The target was the exodeoxyribonuclease 7 small subunit from Sphingobacterium.

Target sequence: MENKYTYKDAFEELQEIVSAIETGDIPVDELTVKITRASSLLEICKAKLTDSEAEVEKLLQKLEKENPSDPAADTEA

Starting nanobody, numbered sequentially along the chain: QVQLQESGGGLVQAGGSLRLSCAASGTTSSIIIMGWYRQAPGKEREFVATIDNLGLILYADSVKGRFTISRDNAKNTVYLQMNSLKPEDTAVYYCAVTRRGSGLRMYWGQGTQVTVSS

Modelled complex:
């Protein structure tokens, strides 16, 4: 999987589509395709955010393991 | 600039099949959507099928299960396999592409006539 779209690329294109819809510059016969593409770009944005949240969670868990308020860390042999 | 070259139209009996092709040349790295639209006499142009660079394929409800869109990325060519053709499918079929950025303008081919006789 090499996703050619970064979050920034997807979001910028999504904004272009929304702007074109708001100004009424999209012919009706093109509207369904553009809306459906906007929906796909939104899903890419959501997936990228979900992945970032998962990465942050893993980092927090790693930091908790390395610096726990853990009885084992207080144990003297 | 993108240039589009369509082929494959013609006359066919109802129930028959045709395969349309559209080759894109020029600035093809900027193409994000390729597809087909059609316009029948006395009607507005309508969407038929698209395939985009994200892997999304869309069909109009009227052609689902009968038409198949595909793309050859190495040749920048989009195909439309049309099976189980009906007289209602008679139209000029236009290849269309969308390039990245710049208002998402559509670039259109010259169109190819498809006529389905009953």
């Amino acid at each position: 999987m090499e996703n050619k779209y970064t979050y920034k690329d997807a979001f910028e294109e999504l904004q272009e589509i929304v702007s074109a819809i708001e100004t009424g510059d999209i012919p009706v016969d093109e509207l369904t395709v553009k809306i459906t593409r906007a929906s796909s770009l939104l899903e890419i944005c959501k997936a990228k955010l979900t992945d970032s949240e998962a990465e942050v969670e893993k980092l927090l868990q790693k930091l908790e393991k390395e610096n726990p308020s853990d009885p084992a860390a207080d144990t003297e042999a | 600039q993108v240039q589009l070259q369509e082929s494959g139209g013609g006359l066919v009996q109802a129930g028959g099949s045709l395969r349309l092709s559209c080759a894109a040349s020029g600035t093809t790295s900027s193409i994000i959507i390729m597809g087909w639209y059609r316009q029948a006499p006395g009607k507005e142009r309508e969407f038929v099928a698209t395939i985009d660079n994200l892997g999304l394929i869309l069909y109009a409800d009227s052609v689902k299960g009968r038409f198949t869109i595909s793309r050859d990325n190495a040749k920048n060519t989009v195909y439309l396999q049309m099976n189980s053709l009906k007289p209602e499918d008679t139209a000029v079929y236009y290849c269309a592409v969308t390039r990245r950025g710049s208002g998402l303008r559509m670039y259109w081919g010259q169109g190819t006539q498809v006529t389905v006789s009953s």

All structures and binding effects described here came from computation rather than experiment.

The first variant, S102H/M106N, altered CDR3, where Ser102 had grazed target Glu16 and Met106 had rested against target Glu30. The pair appeared to boost predicted binding greatly, and the variant became the incumbent. His102 made a backbone hydrogen bond to Glu16, while Asn106 kept the Glu30 contact and added a hydrogen bond to target Lys34. Binder Tyr37 and Thr98 also gained contacts with Glu30 and Lys34, respectively. An amide plausibly suited this charged patch better than methionine, although the two changes were not separated.

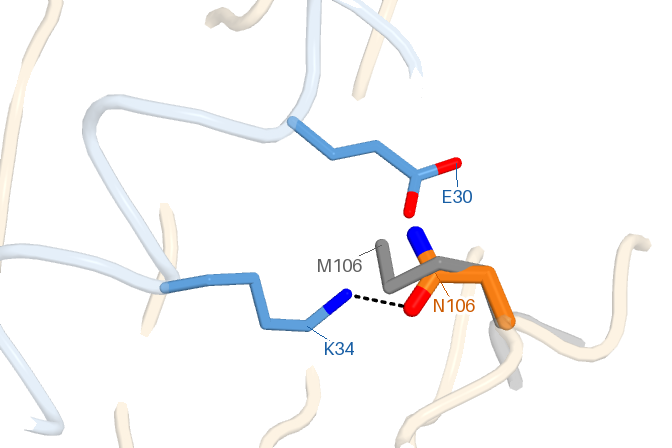
M106N beside target Glu30 and Lys34, with the old side chain in gray, the new one in orange and target residues in blue. Dashes in these pictures mark polar contacts in a single prediction; the discussion ignores those that don't recur across predictions.

In L54V/G103D, the CDR2 residue Leu54 had lain against target Tyr5, Arg37 and Ile44, and Gly103 had made a backbone hydrogen bond to target Glu16. The predictions suggested that binding was essentially unchanged, and the incumbent stayed. The shorter valine reached only Tyr5, and Asp103 had no stable contact. New interactions elsewhere, including a salt bridge from binder Arg100 to Glu16, may have offset these losses.

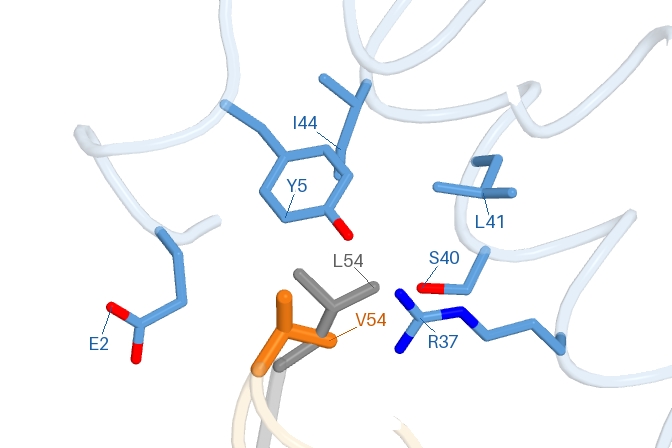
L54V with target Tyr5, Arg37 and Ile44 among the surrounding residues.

S29F/H102S/N106M changed Ser29 in CDR1, which had no lasting target contact, and reverted the two residues bonded to target Glu16 and Lys34. The modelled effect on binding was strongly detrimental. Both hydrogen bonds disappeared, as did the supporting contacts of binder Tyr37 and Thr98. Since Phe29 did not engage the target either, the reversions were the likelier cause.

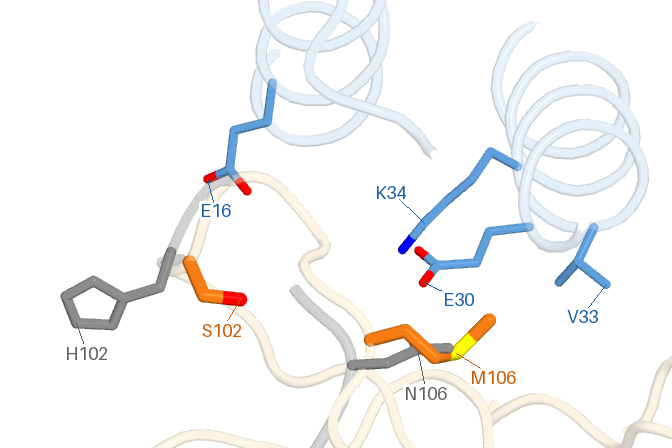
N106M and H102S with target Glu16, Glu30, Val33 and Lys34.

N53S/R100Y/N106R replaced Asn53, hydrogen-bonded to target Arg37; Arg100, which brushed target Tyr5; and Asn106, the partner of target Glu30 and Lys34. It ranked far below the incumbent in predicted binding. No reliable arrangement of the complex emerged, so new contacts could not be read. Removing two hydrogen-bonding amides and placing a positive charge near Lys34 could both have contributed.

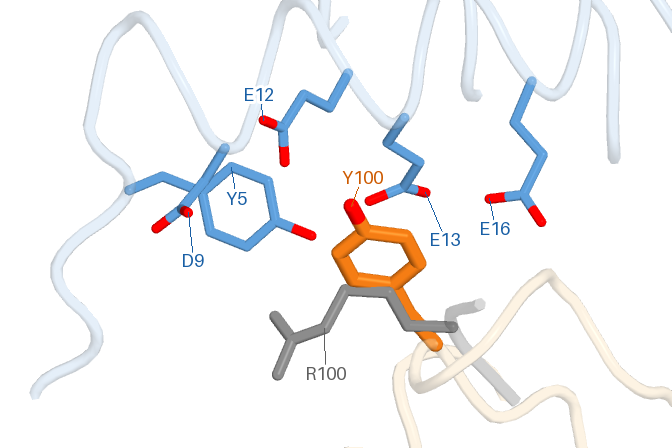
R100Y, with the variant laid onto the incumbent's pose, near target Tyr5, Asp9, Glu12, Glu13 and Glu16.

T50P/N53F/L56E lay entirely in CDR2. Thr50 had contacted target Val33, Asn53 had bonded to target Arg37, and Leu56 had skimmed target Thr36 and Ser40. According to the calculations, the combination severely compromised binding. Pro50 still met Val33 and Glu56 hardly reached Ser40, while Phe53 leaned on target Tyr5 in place of the hydrogen bond. Binder Ile32 and Leu54 also lost Arg37, suggesting that the cluster around this arginine had loosened.

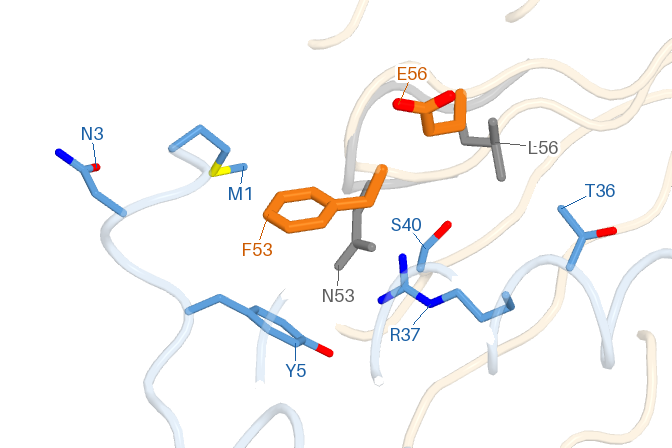
N53F and L56E with target Tyr5, Thr36, Arg37 and Ser40.

In L58M/N106P, Leu58 had sat against target Thr36, and Asn106 had engaged target Glu30 and Lys34. These changes were expected to weaken binding, and were discarded. Met58 spread across target Thr32, Val33 and Thr36, but Pro106 kept only the Glu30 contact, and binder Thr98 lost Lys34. Proline cannot hydrogen-bond through its side chain, and the broader methionine contact apparently did not compensate.

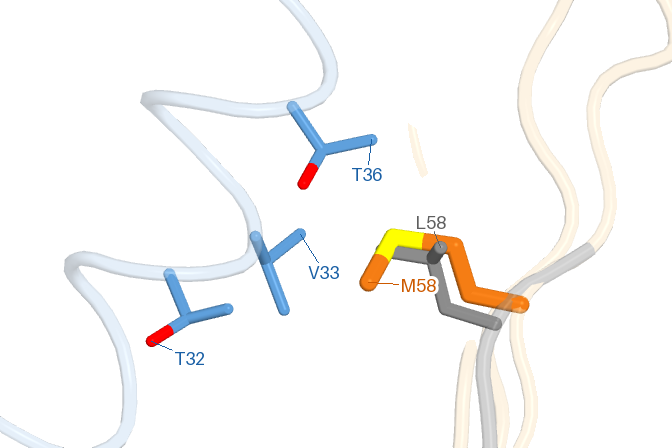
L58M with target Thr32, Val33 and Thr36.

T50H/N53W/L54D exchanged the residue against target Val33, the asparagine bonded to target Arg37, and the leucine spanning target Tyr5, Arg37 and Ile44. Its computed effect on binding was highly unfavorable, and the complex could not be modelled with confidence. Two larger rings may have crowded the interface, and aspartate would be a poor match for the nonpolar surfaces of Tyr5 and Ile44.

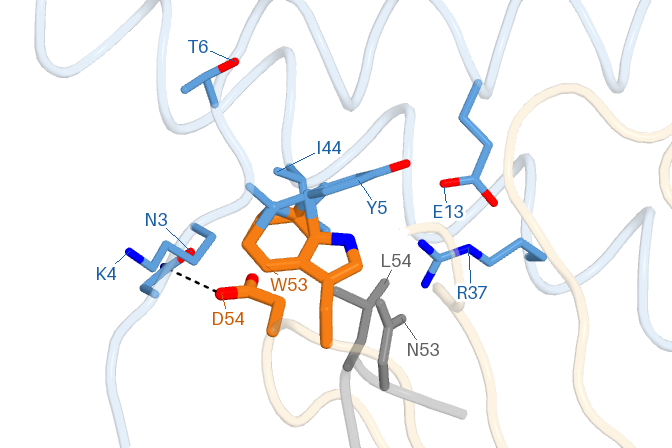
N53W and L54D with target Tyr5, Glu13, Arg37 and Ile44.

L54F/N106M again altered the leucine against target Tyr5, Arg37 and Ile44, together with the asparagine bonded to target Lys34. The variant fell far behind the incumbent in predicted binding. Phe54 actually extended the contact to target Ser40 and Leu41. With Met106, however, Lys34 lost its hydrogen bonds to binder positions 104 and 106 and its contact with binder Thr98. This echoed the earlier reversion and pointed to position 106 as the probable cause.

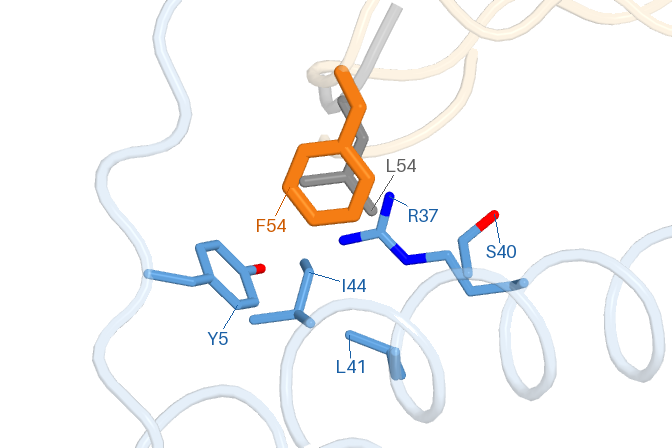
L54F with target Tyr5, Arg37, Ser40, Leu41 and Ile44.

In I33W/L56Y/H102N, Ile33 of CDR1 had nestled against target Val33, Lys34 and Arg37, Leu56 had lightly touched target Thr36 and Ser40, and His102 had bonded through the backbone to target Glu16. Predicted binding appeared to suffer greatly, with no dependable binding geometry. Tryptophan may have been too large for the central site that isoleucine filled, though the three changes could not be disentangled.

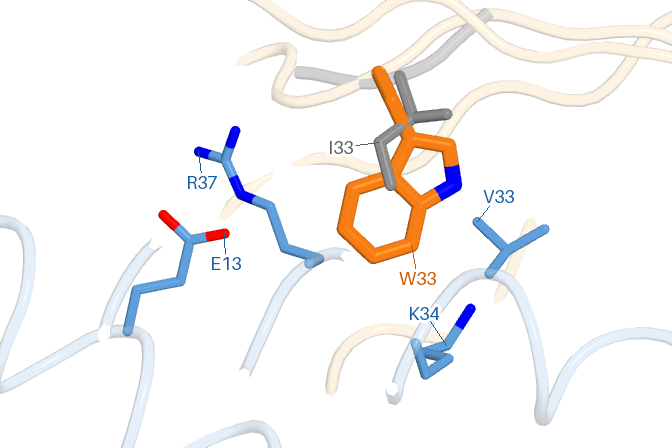
I33W with target Glu13, Val33, Lys34 and Arg37.

I32V/L58V shortened two binder side chains, Ile32 against target Arg37 and Leu58 against target Thr36. The calculations indicated weaker binding. Both valines kept the same partners, so the contacts did not explain the decline, although slightly looser packing was a possibility.

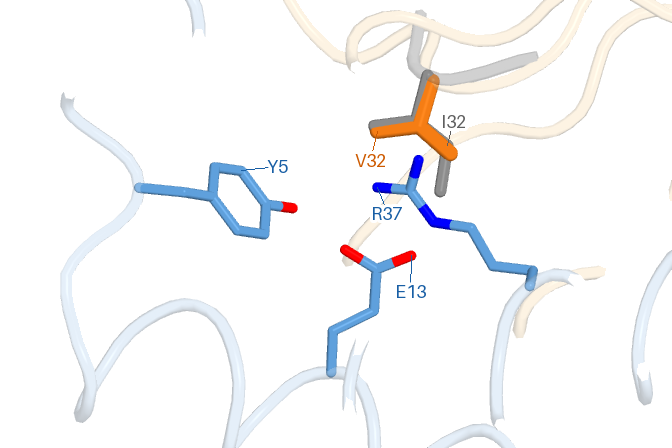
I32V with target Tyr5, Glu13 and Arg37.

T50S/L58Y changed the CDR2 residues lying against target Val33 and Thr36. Its modelled effect on binding was detrimental. Ser50 still met Val33, but Tyr58 made only marginal contact with Thr36, and a new salt bridge from binder Arg45 to target Glu30 did not rescue the variant. The lost methyl group or a poorly seated ring may have made the fit less snug.

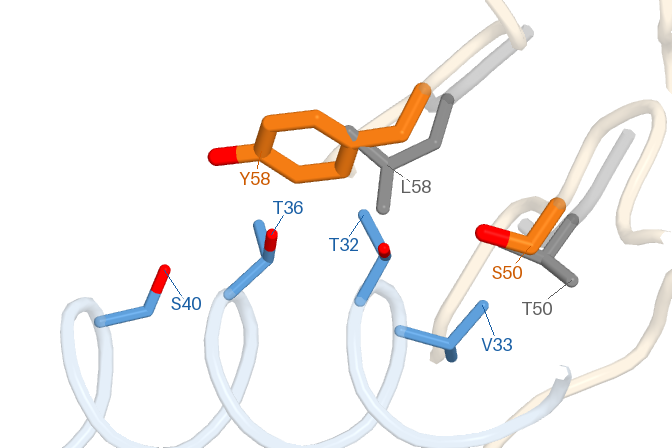
L58Y and T50S with target Thr32, Val33, Thr36 and Ser40.

In L54F/L104G, Leu54 had contacted target Tyr5, Arg37 and Ile44, while Leu104 had lain against target Glu16 and Ile17 and made a backbone hydrogen bond to target Lys34. This variant surpassed the incumbent in predicted binding and replaced it. Phe54 added target Leu41 to its partners, Gly104 kept the backbone bond despite losing the side-chain contacts, and binder Arg45 gained a salt bridge to target Glu30. The ring probably filled the hydrophobic patch more fully, although glycine may also have helped by relaxing CDR3. The result reinforced the suspicion that Met106 had undermined the previous phenylalanine variant.

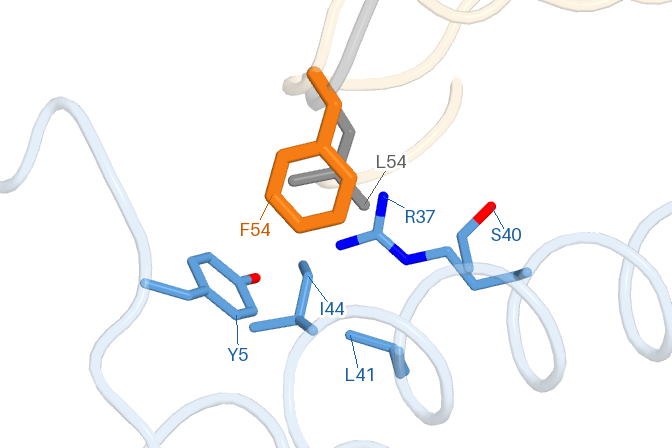
L54F against target Tyr5, Arg37, Ser40, Leu41 and Ile44.

D52V/R105T removed Asp52, which formed a salt bridge with target Arg37, and Arg105, which only grazed target Lys34. In the predictions, it appeared to damage binding severely, leaving no credible model of the complex. Valine could not pair with the arginine's charge, making the lost salt bridge the more obvious explanation.

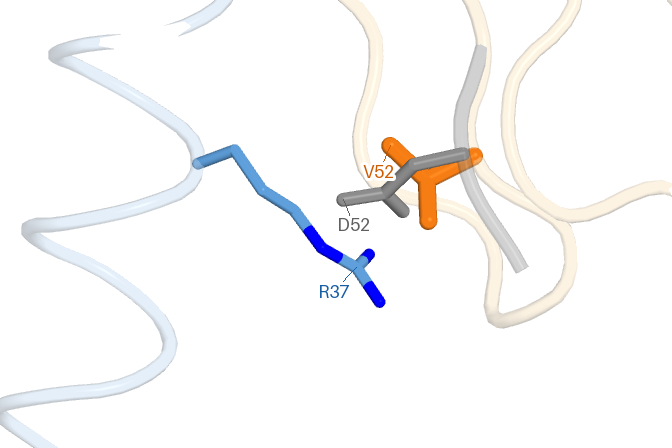
D52V, with the variant laid onto the incumbent's pose, beside target Arg37.

I32T/D52G/R105S changed the same two positions along with Ile32, which now contacted target Glu13 as well as Arg37. Binding was expected to be much weaker, and the placement of the nanobody was again uncertain. Arg37 would have lost both its acidic partner and a nonpolar neighbor. Because both Asp52 variants had also replaced Arg105, a role for that residue could not be excluded.

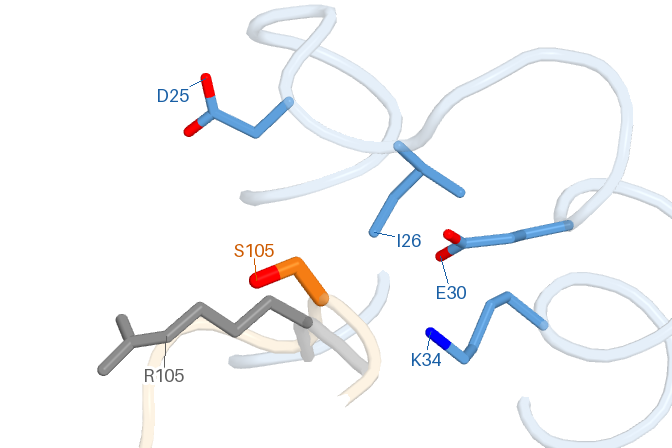
R105S, with the variant laid onto the incumbent's pose, near target Asp25, Ile26, Glu30 and Lys34.

D52N/F54W/R100N altered the salt bridge to target Arg37, the ring against target Tyr5, Arg37, Leu41 and Ile44, and an arginine in light contact with target Tyr5, Glu13 and Glu16. The computed effect was strongly unfavorable, and no convincing complex formed. Asparagine resembles aspartate but lacks its charge, so this outcome, with Arg105 intact, was consistent with a need for an acid at position 52. An oversized tryptophan or the loss of Arg100 could also have contributed.

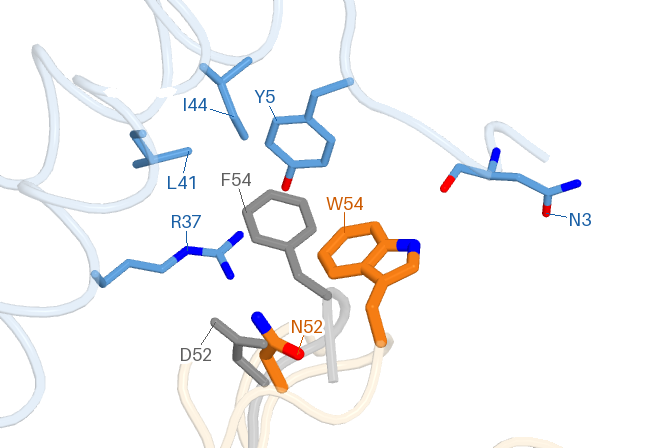
F54W and D52N, with the variant laid onto the incumbent's pose, near target Tyr5, Arg37, Leu41 and Ile44.

In N53V/F54L, Asn53 had been hydrogen-bonded to target Tyr5 and Arg37, and Phe54 had covered those residues plus target Leu41 and Ile44. The variant ranked well behind the incumbent, with a large predicted loss of binding. Val53 made no hydrogen bonds and scarcely reached Arg37, while Leu54 retained only Tyr5 and Ile44. Since leucine had served in earlier incumbents, losing the amide probably accounted for much of the drop.

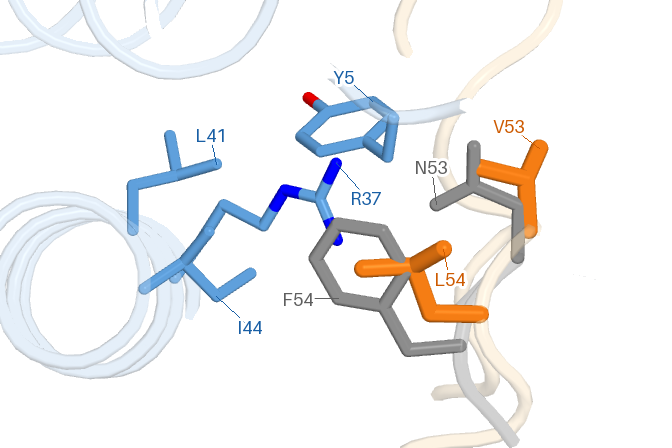
F54L and N53V with target Tyr5, Arg37, Leu41 and Ile44.

L56T/R99L/G101L replaced Leu56, at the fringe of target Thr36 and Ser40; Arg99, which had no persistent target contact; and Gly101, which made a backbone hydrogen bond to target Glu16. The changes appeared to improve predicted binding and were retained. Thr56 remained peripheral and Leu99 stayed clear of the target, whereas Leu101 kept the backbone bond and added contact with target Glu12. Binder Arg100 gained a salt bridge to target Glu13 and a hydrogen bond to the backbone of target Asp9, and binder Asn106 gained a hydrogen bond to target Glu30. CDR3 may have settled more closely along the acidic helix, though no single change could be credited.

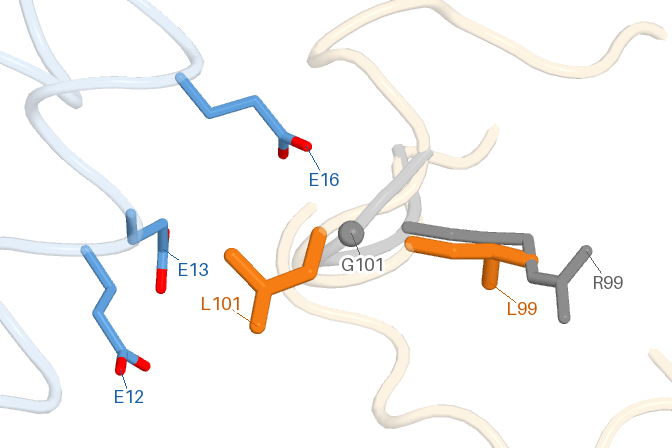
G101L and R99L with target Glu12, Glu13 and Glu16.

This variant was the best design overall. It carried L54F/L56T/R99L/G101L/S102H/L104G/M106N, had a confidently modelled interface, and was predicted to bind far better than the starting nanobody.

Final sequence: QVQLQESGGGLVQAGGSLRLSCAASGTTSSIIIMGWYRQAPGKEREFVATIDNFGTILYADSVKGRFTISRDNAKNTVYLQMNSLKPEDTAVYYCAVTLRLHGGRNYWGQGTQVTVSS

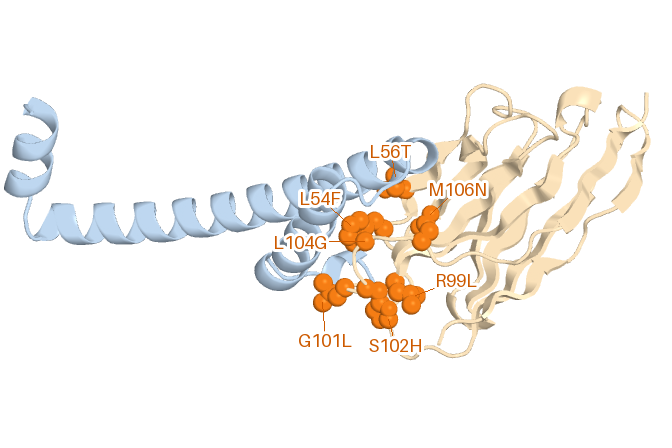
The final complex, with the target in pale blue, the binder in pale orange and the side chains that differ from the start as orange spheres.

Taken together, the predictions favored a binder that surrounded target Arg37 with an acid at position 52, an amide at 53 and aliphatic side chains at 32 and 33. Beside these, phenylalanine at 54 suited the patch formed by target Tyr5, Leu41 and Ile44, while binder Phe47, Thr50 and Leu58 covered target Val33 and Thr36. In CDR3, the favored arrangement placed Arg100 against target Asp9, Glu12 and Glu13, allowed backbone hydrogen bonds from positions 101 to 103 to target Glu16 and from 104 to target Lys34, and kept asparagine at 106 between target Glu30 and Lys34. Framework Arg45 supplied a positive charge for target Asp29 and Glu30.

The predictions disfavored every variant that replaced Asp52, Asn53, Asn106 or Leu58, and every one that introduced tryptophan at 33, 53 or 54, although these changes always came with others. Extra nonpolar contact was not expected to make up for losing the polar bonds to target Arg37 and Lys34.